Tuning a nanobody against a bacterial SH3 type 3 domain

The target is a bacterial SH3 type 3 domain protein: MTFRPLIKTIPLSLLASAFAVSTVLGAEYVSVVKDGVNLRSGPNTNTDILYQLPSGYPLEILSKEGQWLKVSDYEGDKGYITESLVSKTPYVIVKVKECNIRSGPSANDSVVGKGVKDVIFKKVEQKGDWIKISHPDLTGWVQKDLVWP

The starting nanobody, numbered sequentially along its chain: EVQLVESGGGLVQAGGSLRLSCAASGFRSFKGTMGWYRQAPGKQRVVVASIRTSFDIEYSNSVKGRFTISRDNAKNTVYLQMNSLKPEDTAVYYCAKPLLKGSPLSEDTVAYWGQGTQVTVSS

A model of the two together, with the target as the first chain:
């Protein structure tokens, strides 16, 4: 009798649909907790160091392998980082050559500073297409399309 | 063990050209930023050119328009084509792999250095 495999196949198909739902949940982001964190070519310390990342460097989680996360940055560089070296604290990185930091969430609000590529800001809040950012001695708003994530 | 080996240096007249090569070995994956640095006599070692991808290349102002960096990842090799050479380009040229993301390239960001190749431009 082969119906027991068919019954398990039906629940497994529902579980596969749950996997499809998890792929629809959107991207998951983390940030690096301190300066000098290694991004490695594989999920162990015997693999090459591809880059060293500064504090707050934002990353997208692609998958998890034990205590290692496979991640990607805004430039599409991929690698592995230990889970203990990241947090959920939201940061953004400037992905354009230069951007305005404004006093409010509008292109009509005055410029209070500038960001350059690779500058990292703490994300405080979002209003539509504008992200409020914080850095020592600077708080302001930047268009979401000029930063990542 | 990671090694970077430069070749192609030498003596050349001003206005001449040289092509430097950097053979990389000991990497399991030849990816990420590579750079050429130089140290003129009595000066600090400074970045000349860097390449992450064929679309993400930077040059120092002193060489922009004259030097071209490129890479061949299948051969684990980085190149520096140096045209319109000037006496002030005289230096030891180093292939290097910086690791630090999000910082201006400097000697302090480099994890792996080659041994260097001498370039001498006579007037």
């Amino acid at each position: 009798m082969t119906f027991r495999p068919l019954i398990k196949t039906i629940p497994l198909s529902l579980l596969a649909s749950a996997f499809a739902v998890s792929t629809v949940l959107g991207a998951e982001y983390v940030s690096v907790v301190k300066d000098g964190v290694n991004l490695r070519s594989g999920p162990n310390t015997n693999t090459d160091i591809l880059y060293q990342l500064p504090s707050g460097y934002p990353l997208e989680i692609l998958s998890k392998e034990g205590q290692w996360l496979k991640v990607s940055d805004y430039e599409g560089d991929k690698g592995y980082i230990t889970e203990s070296l990241v947090s959920k604290t939201p940061y953004v990185i400037v992905k354009v050559k230069e951007c305005n930091i404004r006093s409010g969430p509008s292109a009509n609000d005055s410029v209070v500073g500038k960001g350059v590529k690779d500058v990292i800001f703490k994300k405080v809040e979002q209003k539509g297409d504008w992200i409020k950012i914080s850095h020592p001695d600077l708080t302001g708003w930047v268009q979401k399309d000029l930063v990542w994530p | 063990e990671v090694q970077l080996v430069e070749s192609g240096g030498g003596l050349v007249q001003a206005g001449g050209s040289l092509r430097l090569s950097c053979a990389a070995s000991g990497f399991r994956s030849f990816k990420g930023t590579m750079g050429w640095y130089r140290q003129a006599p009595g000066k600090q070692r400074v970045v000349v050119a860097s390449i992450r991808t064929s679309f993400d290349i930077e040059y120092s102002n002193s060489v922009k328009g004259r030097f071209t960096i490129s890479r061949d990842n299948a051969k684990n090799t980085v190149y520096l084509q140096m045209n319109s050479l000037k006496p002030e380009d005289t230096a030891v040229y180093y292939c290097a792999k910086p690791l630090l993301k999000g910082s201006p390239l400097s000697e302090d960001t480099v994890a792996y250095w080659g041994q260097g190749t001498q370039v001498t431009v006579s007037s």

All structures and outcomes here are computed, so each verdict comes from a modelled interface and not from an experiment.

The first variant, R52A in the nanobody's CDR2 loop, ranks worse than the starting design, which remains the baseline. The arginine rests against target E75 and forms a salt bridge with target D77. Alanine has neither the reach nor the charge for this acidic patch, which may be why the variant finds no reliable placement on the target.

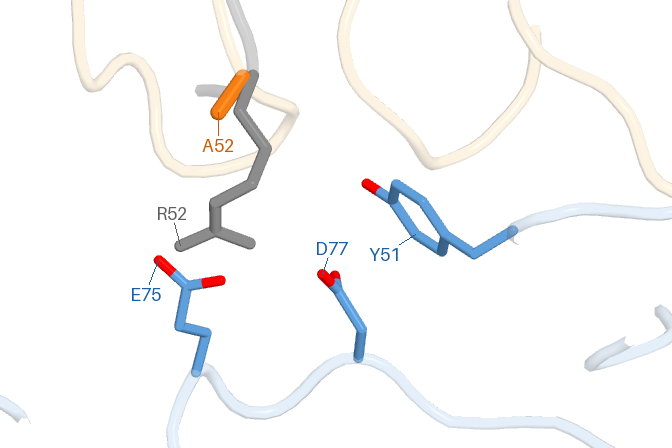
R52A overlaid on the baseline pose near target Y51, E75 and D77, with the old side chain gray, the new one orange and target residues blue. Each close-up shows one of several predicted models, with close polar atoms joined by dashes; some don't hold up in repeat predictions, and the text doesn't count them.

R28T+R52A is also disfavored by the calculation. In CDR1, R28 hydrogen bonds to the backbone of target N46 and uses its own backbone to bond with target D48. Threonine is probably too short for the first link, but the modelled complex is uncertain, and R52A alone could account for the result.

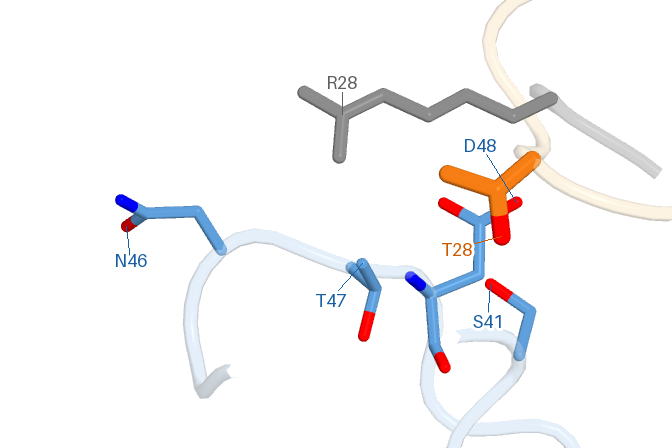
R28T overlaid on the baseline pose beside target S41, N46, T47 and D48.

Next door in CDR1, S29M is predicted to be harmful. Serine bonds to target D48 through its backbone, which methionine could also do in principle. The larger side chain may unsettle the loop, though there is no trustworthy pose to confirm it.

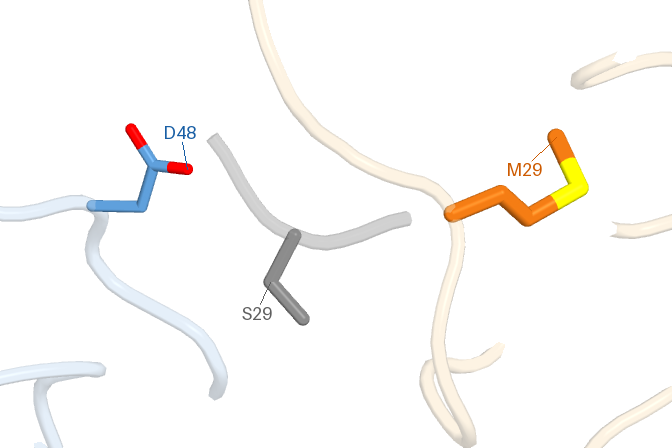
S29M overlaid on the baseline pose beside target D48.

The predicted effect of G32E, another CDR1 swap, is negative. Glycine only grazes target Y51, and the variant cannot be placed with confidence. Glutamate may crowd the spot, restrict a flexible backbone or bring unwelcome negative charge toward an acidic surface.

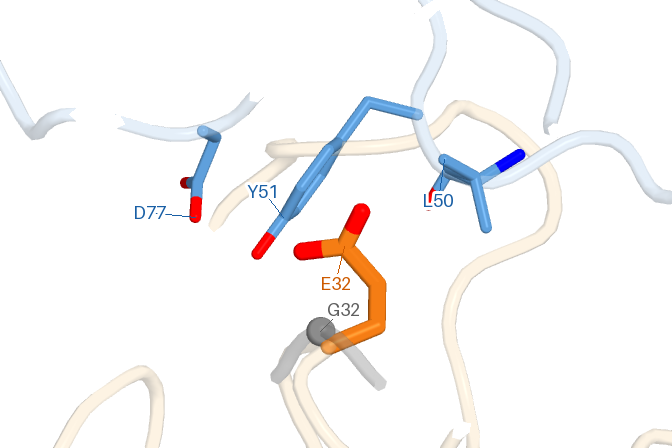
G32E overlaid on the baseline pose near target L50, Y51 and D77.

R28N+L99N ranks worse. In CDR3, L99 lies against target I49, Y51 and Q52 and makes a backbone-to-backbone hydrogen bond with Q52. Asparagine puts a polar group where that nonpolar side chain sat, while at position 28 it shortens the reach toward target N46. With the new contacts unresolved, neither swap can be singled out.

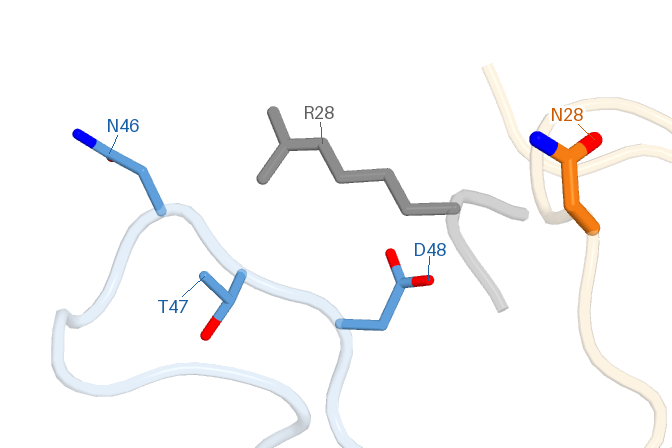
R28N overlaid on the baseline pose beside target N46, T47 and D48.

L99W is predicted to destabilize the complex. Tryptophan keeps the position hydrophobic, yet no dependable pose emerges. A reasonable inference is that the space beside target I49 and Y51 fits leucine better than a broad, rigid ring.

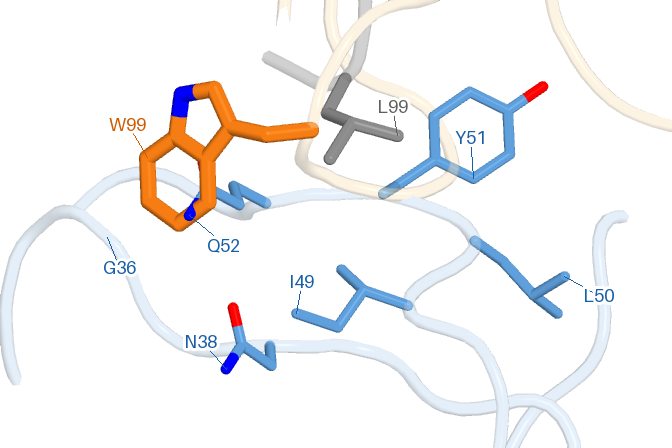
L99W overlaid on the baseline pose near target I49, L50, Y51 and Q52.

The calculation disfavors T33P+S103T, which alters CDR1 and CDR3 together. The backbone of T33 hydrogen bonds to target Y51, whereas S103 has no lasting partner. Proline lacks a backbone NH and constrains the chain, making it a plausible culprit, but the pose is uncertain and neither swap is tested alone.

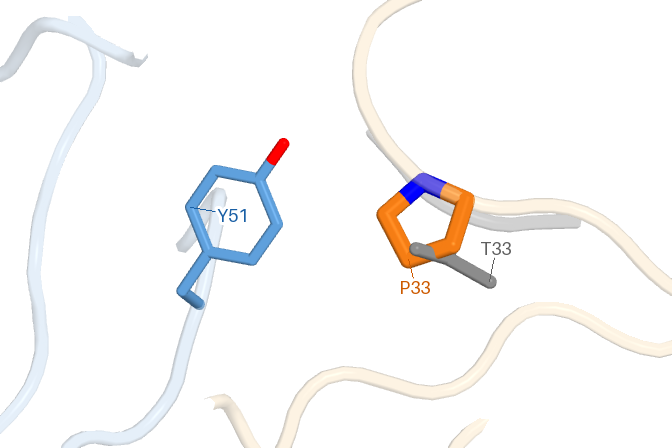
T33P beside target Y51.

T33V+D56R has a negative predicted effect. In CDR2, D56 sits close to the like charge of target E75, so arginine looks attractive on paper. However, it adds a positive charge near target K117, while valine removes a hydroxyl from the residue that bonds to target Y51. No reliable structure is available to separate these possibilities.

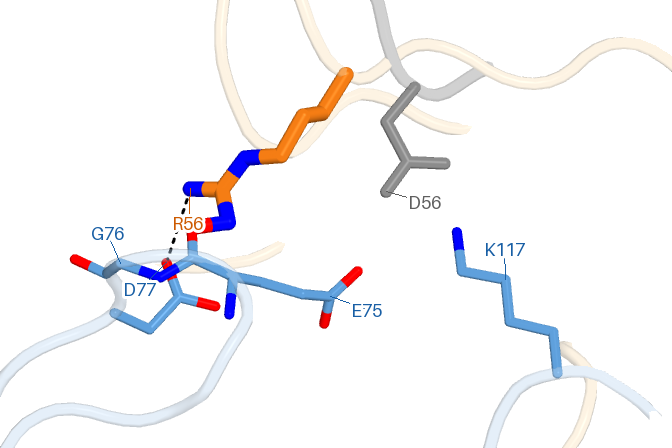
D56R near target E75, G76, D77 and K117.

R52L ranks worse, so the starting design is still the baseline. Leucine offers more surface than alanine for touching target E75, but it likewise cannot form a salt bridge and yields no convincing pose. Together, the two swaps suggest that this position needs arginine's charge or length.

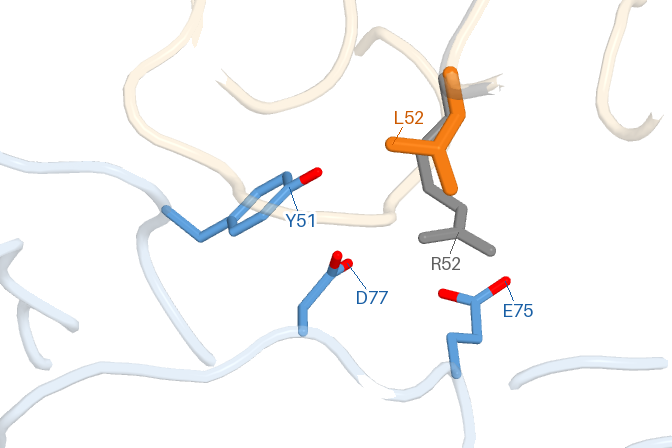
R52L overlaid on the baseline pose near target Y51, E75 and D77.

F55G+L100W ranks better and becomes the new baseline. In CDR3, leucine touches only target Q52, whereas tryptophan spreads across target D35, Q52, L53 and P54. Position 55 in CDR2 makes no consistent contact before or after, though glycine may give its loop more freedom. Nearby, binder R52 trades its salt bridge with target D77 for one with D118, and binder D56 gains one with target K117. Binder T33 loses its bond to target Y51. The wider footprint of tryptophan is an appealing explanation, but the credit belongs to the pair.

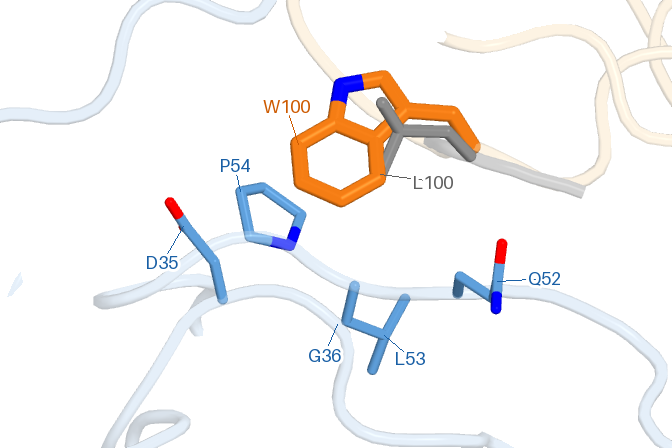
L100W among target D35, G36, Q52, L53 and P54.

Against this new baseline, S29F is predicted to be very harmful. S29 has no steady hold on the target in this model, and the variant's placement is unreliable, so contacts do not explain the drop. Taken with S29M, it hints that this part of CDR1 tolerates large hydrophobic side chains poorly.

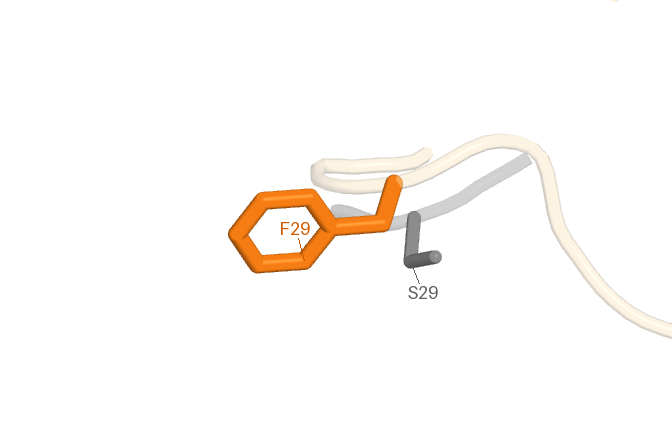
S29F overlaid on the baseline pose, with no target residue close enough to draw.

D56S ranks far better and joins F55G and L100W in the baseline. Aspartate forms a salt bridge with target K117, while serine hydrogen bonds to both K117 and target E75. A neutral hydroxyl can donate and accept hydrogen bonds, so it probably suits a spot between opposite charges better than a carboxylate that attracts one and repels the other. Over in CDR1, binder K31 also settles against target L50.

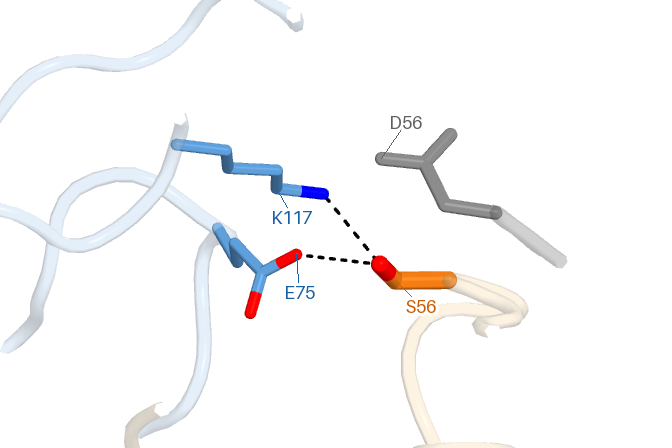
D56S with target E75 and K117.

K31R is strongly disfavored by the calculation. Arginine keeps the contact with target L50 and adds Y51, and binder R52, W100 and K101 gain contacts too. However, the hydrogen bonds from binder R28 and S29 to the target loop carrying N46 and D48 disappear. That CDR1 anchor seems to be worth more than the extra packing, and even a swap that conserves charge can disturb it.

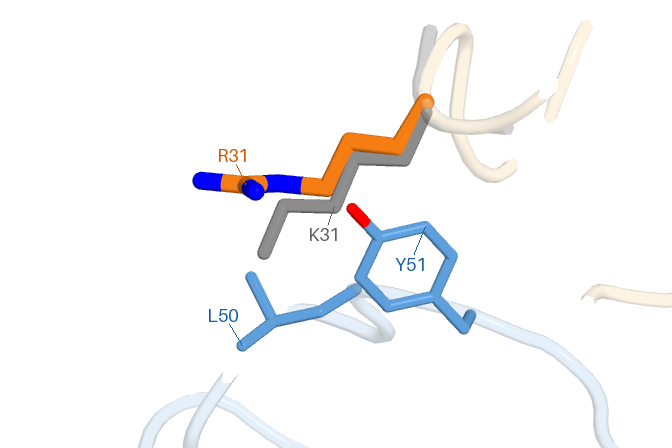
K31R near target L50 and Y51, with the baseline binder overlaid on the variant's pose.

K31R+T53S is predicted to destabilize the complex relative to the baseline. In CDR2, T53 only brushes target Y51 and D77, whereas serine sits against the first and hydrogen bonds to the second. R31 again touches target L50 and Y51. The pose shifts, giving binder S29 a bond to the backbone of target L50 and binder R52 one to target Y74, but R28 again loses its grip on target N46 and D48. The drop is smaller than with K31R alone, so serine may compensate in part.

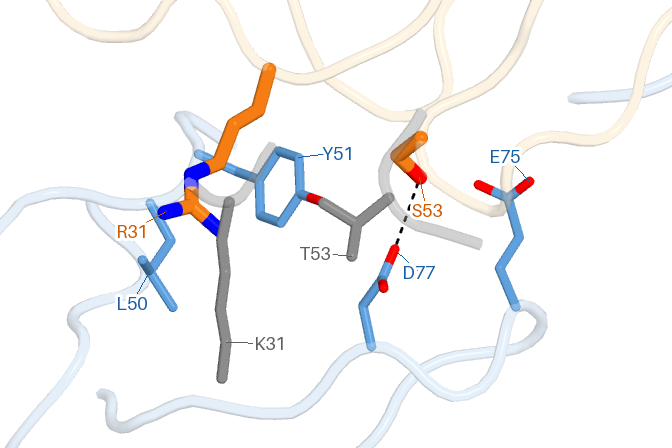
T53S and K31R with target L50, Y51, E75 and D77.

The predicted effect of I57T+S103P is strongly negative. Position 57 in CDR2 has no stable target contact with either side chain. In CDR3, proline turns a glancing touch on target D118 into a firmer one, and binder K101 gains packing against target D77. Meanwhile, binder S56 loses its hydrogen bond to target E75. That loss may matter, though either swap could be responsible.

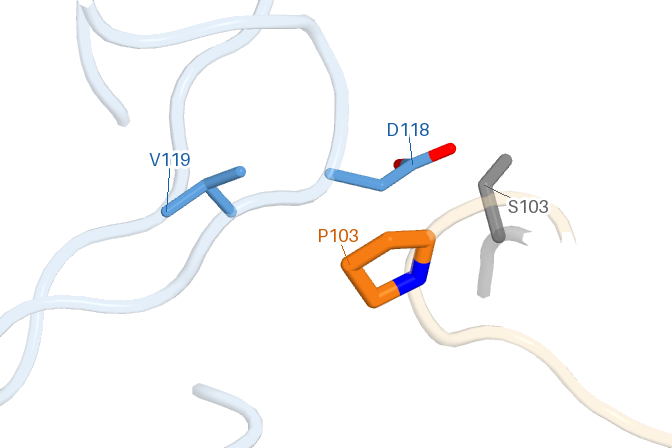
S103P beside target D118 and V119.

The best design overall carries F55G+D56S+L100W and ranks far better than the start, with a moderately confident predicted interface.

Its sequence is: EVQLVESGGGLVQAGGSLRLSCAASGFRSFKGTMGWYRQAPGKQRVVVASIRTSGSIEYSNSVKGRFTISRDNAKNTVYLQMNSLKPEDTAVYYCAKPLWKGSPLSEDTVAYWGQGTQVTVSS

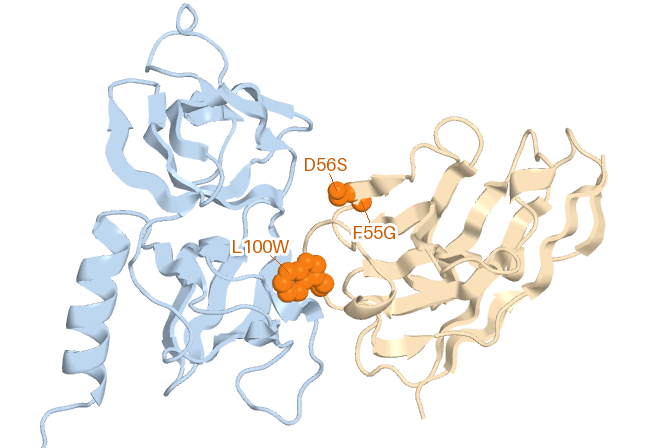
The whole final complex, with the target pale blue, the binder pale orange and side chains that differ from the start as orange spheres.

For this target, the predictions favor a CDR3 that pairs its backbone with target Q52 through L99 and K101. Leucine is preferred at 99 and, at least alongside glycine at 55, a broad tryptophan at 100. K101 is never swapped, but it looks central, lying against target Y51, L53 and Y57 and forming salt bridges with target D73, E75 and D77.

In CDR2, the calculation prefers a long, positive arginine at 52, which ends up paired with target E75 and D118, and a small, neutral serine at 56 between target E75 and K117. In CDR1, it favors R28 and a small S29 holding the target loop at N46 and D48, with K31 against target L50. The predictions argue against bulk at 29, glutamate at 32, tryptophan at 99, nonpolar residues at 52, and swaps that gain packing at the cost of the hydrogen bonds made by binder R28 or S56.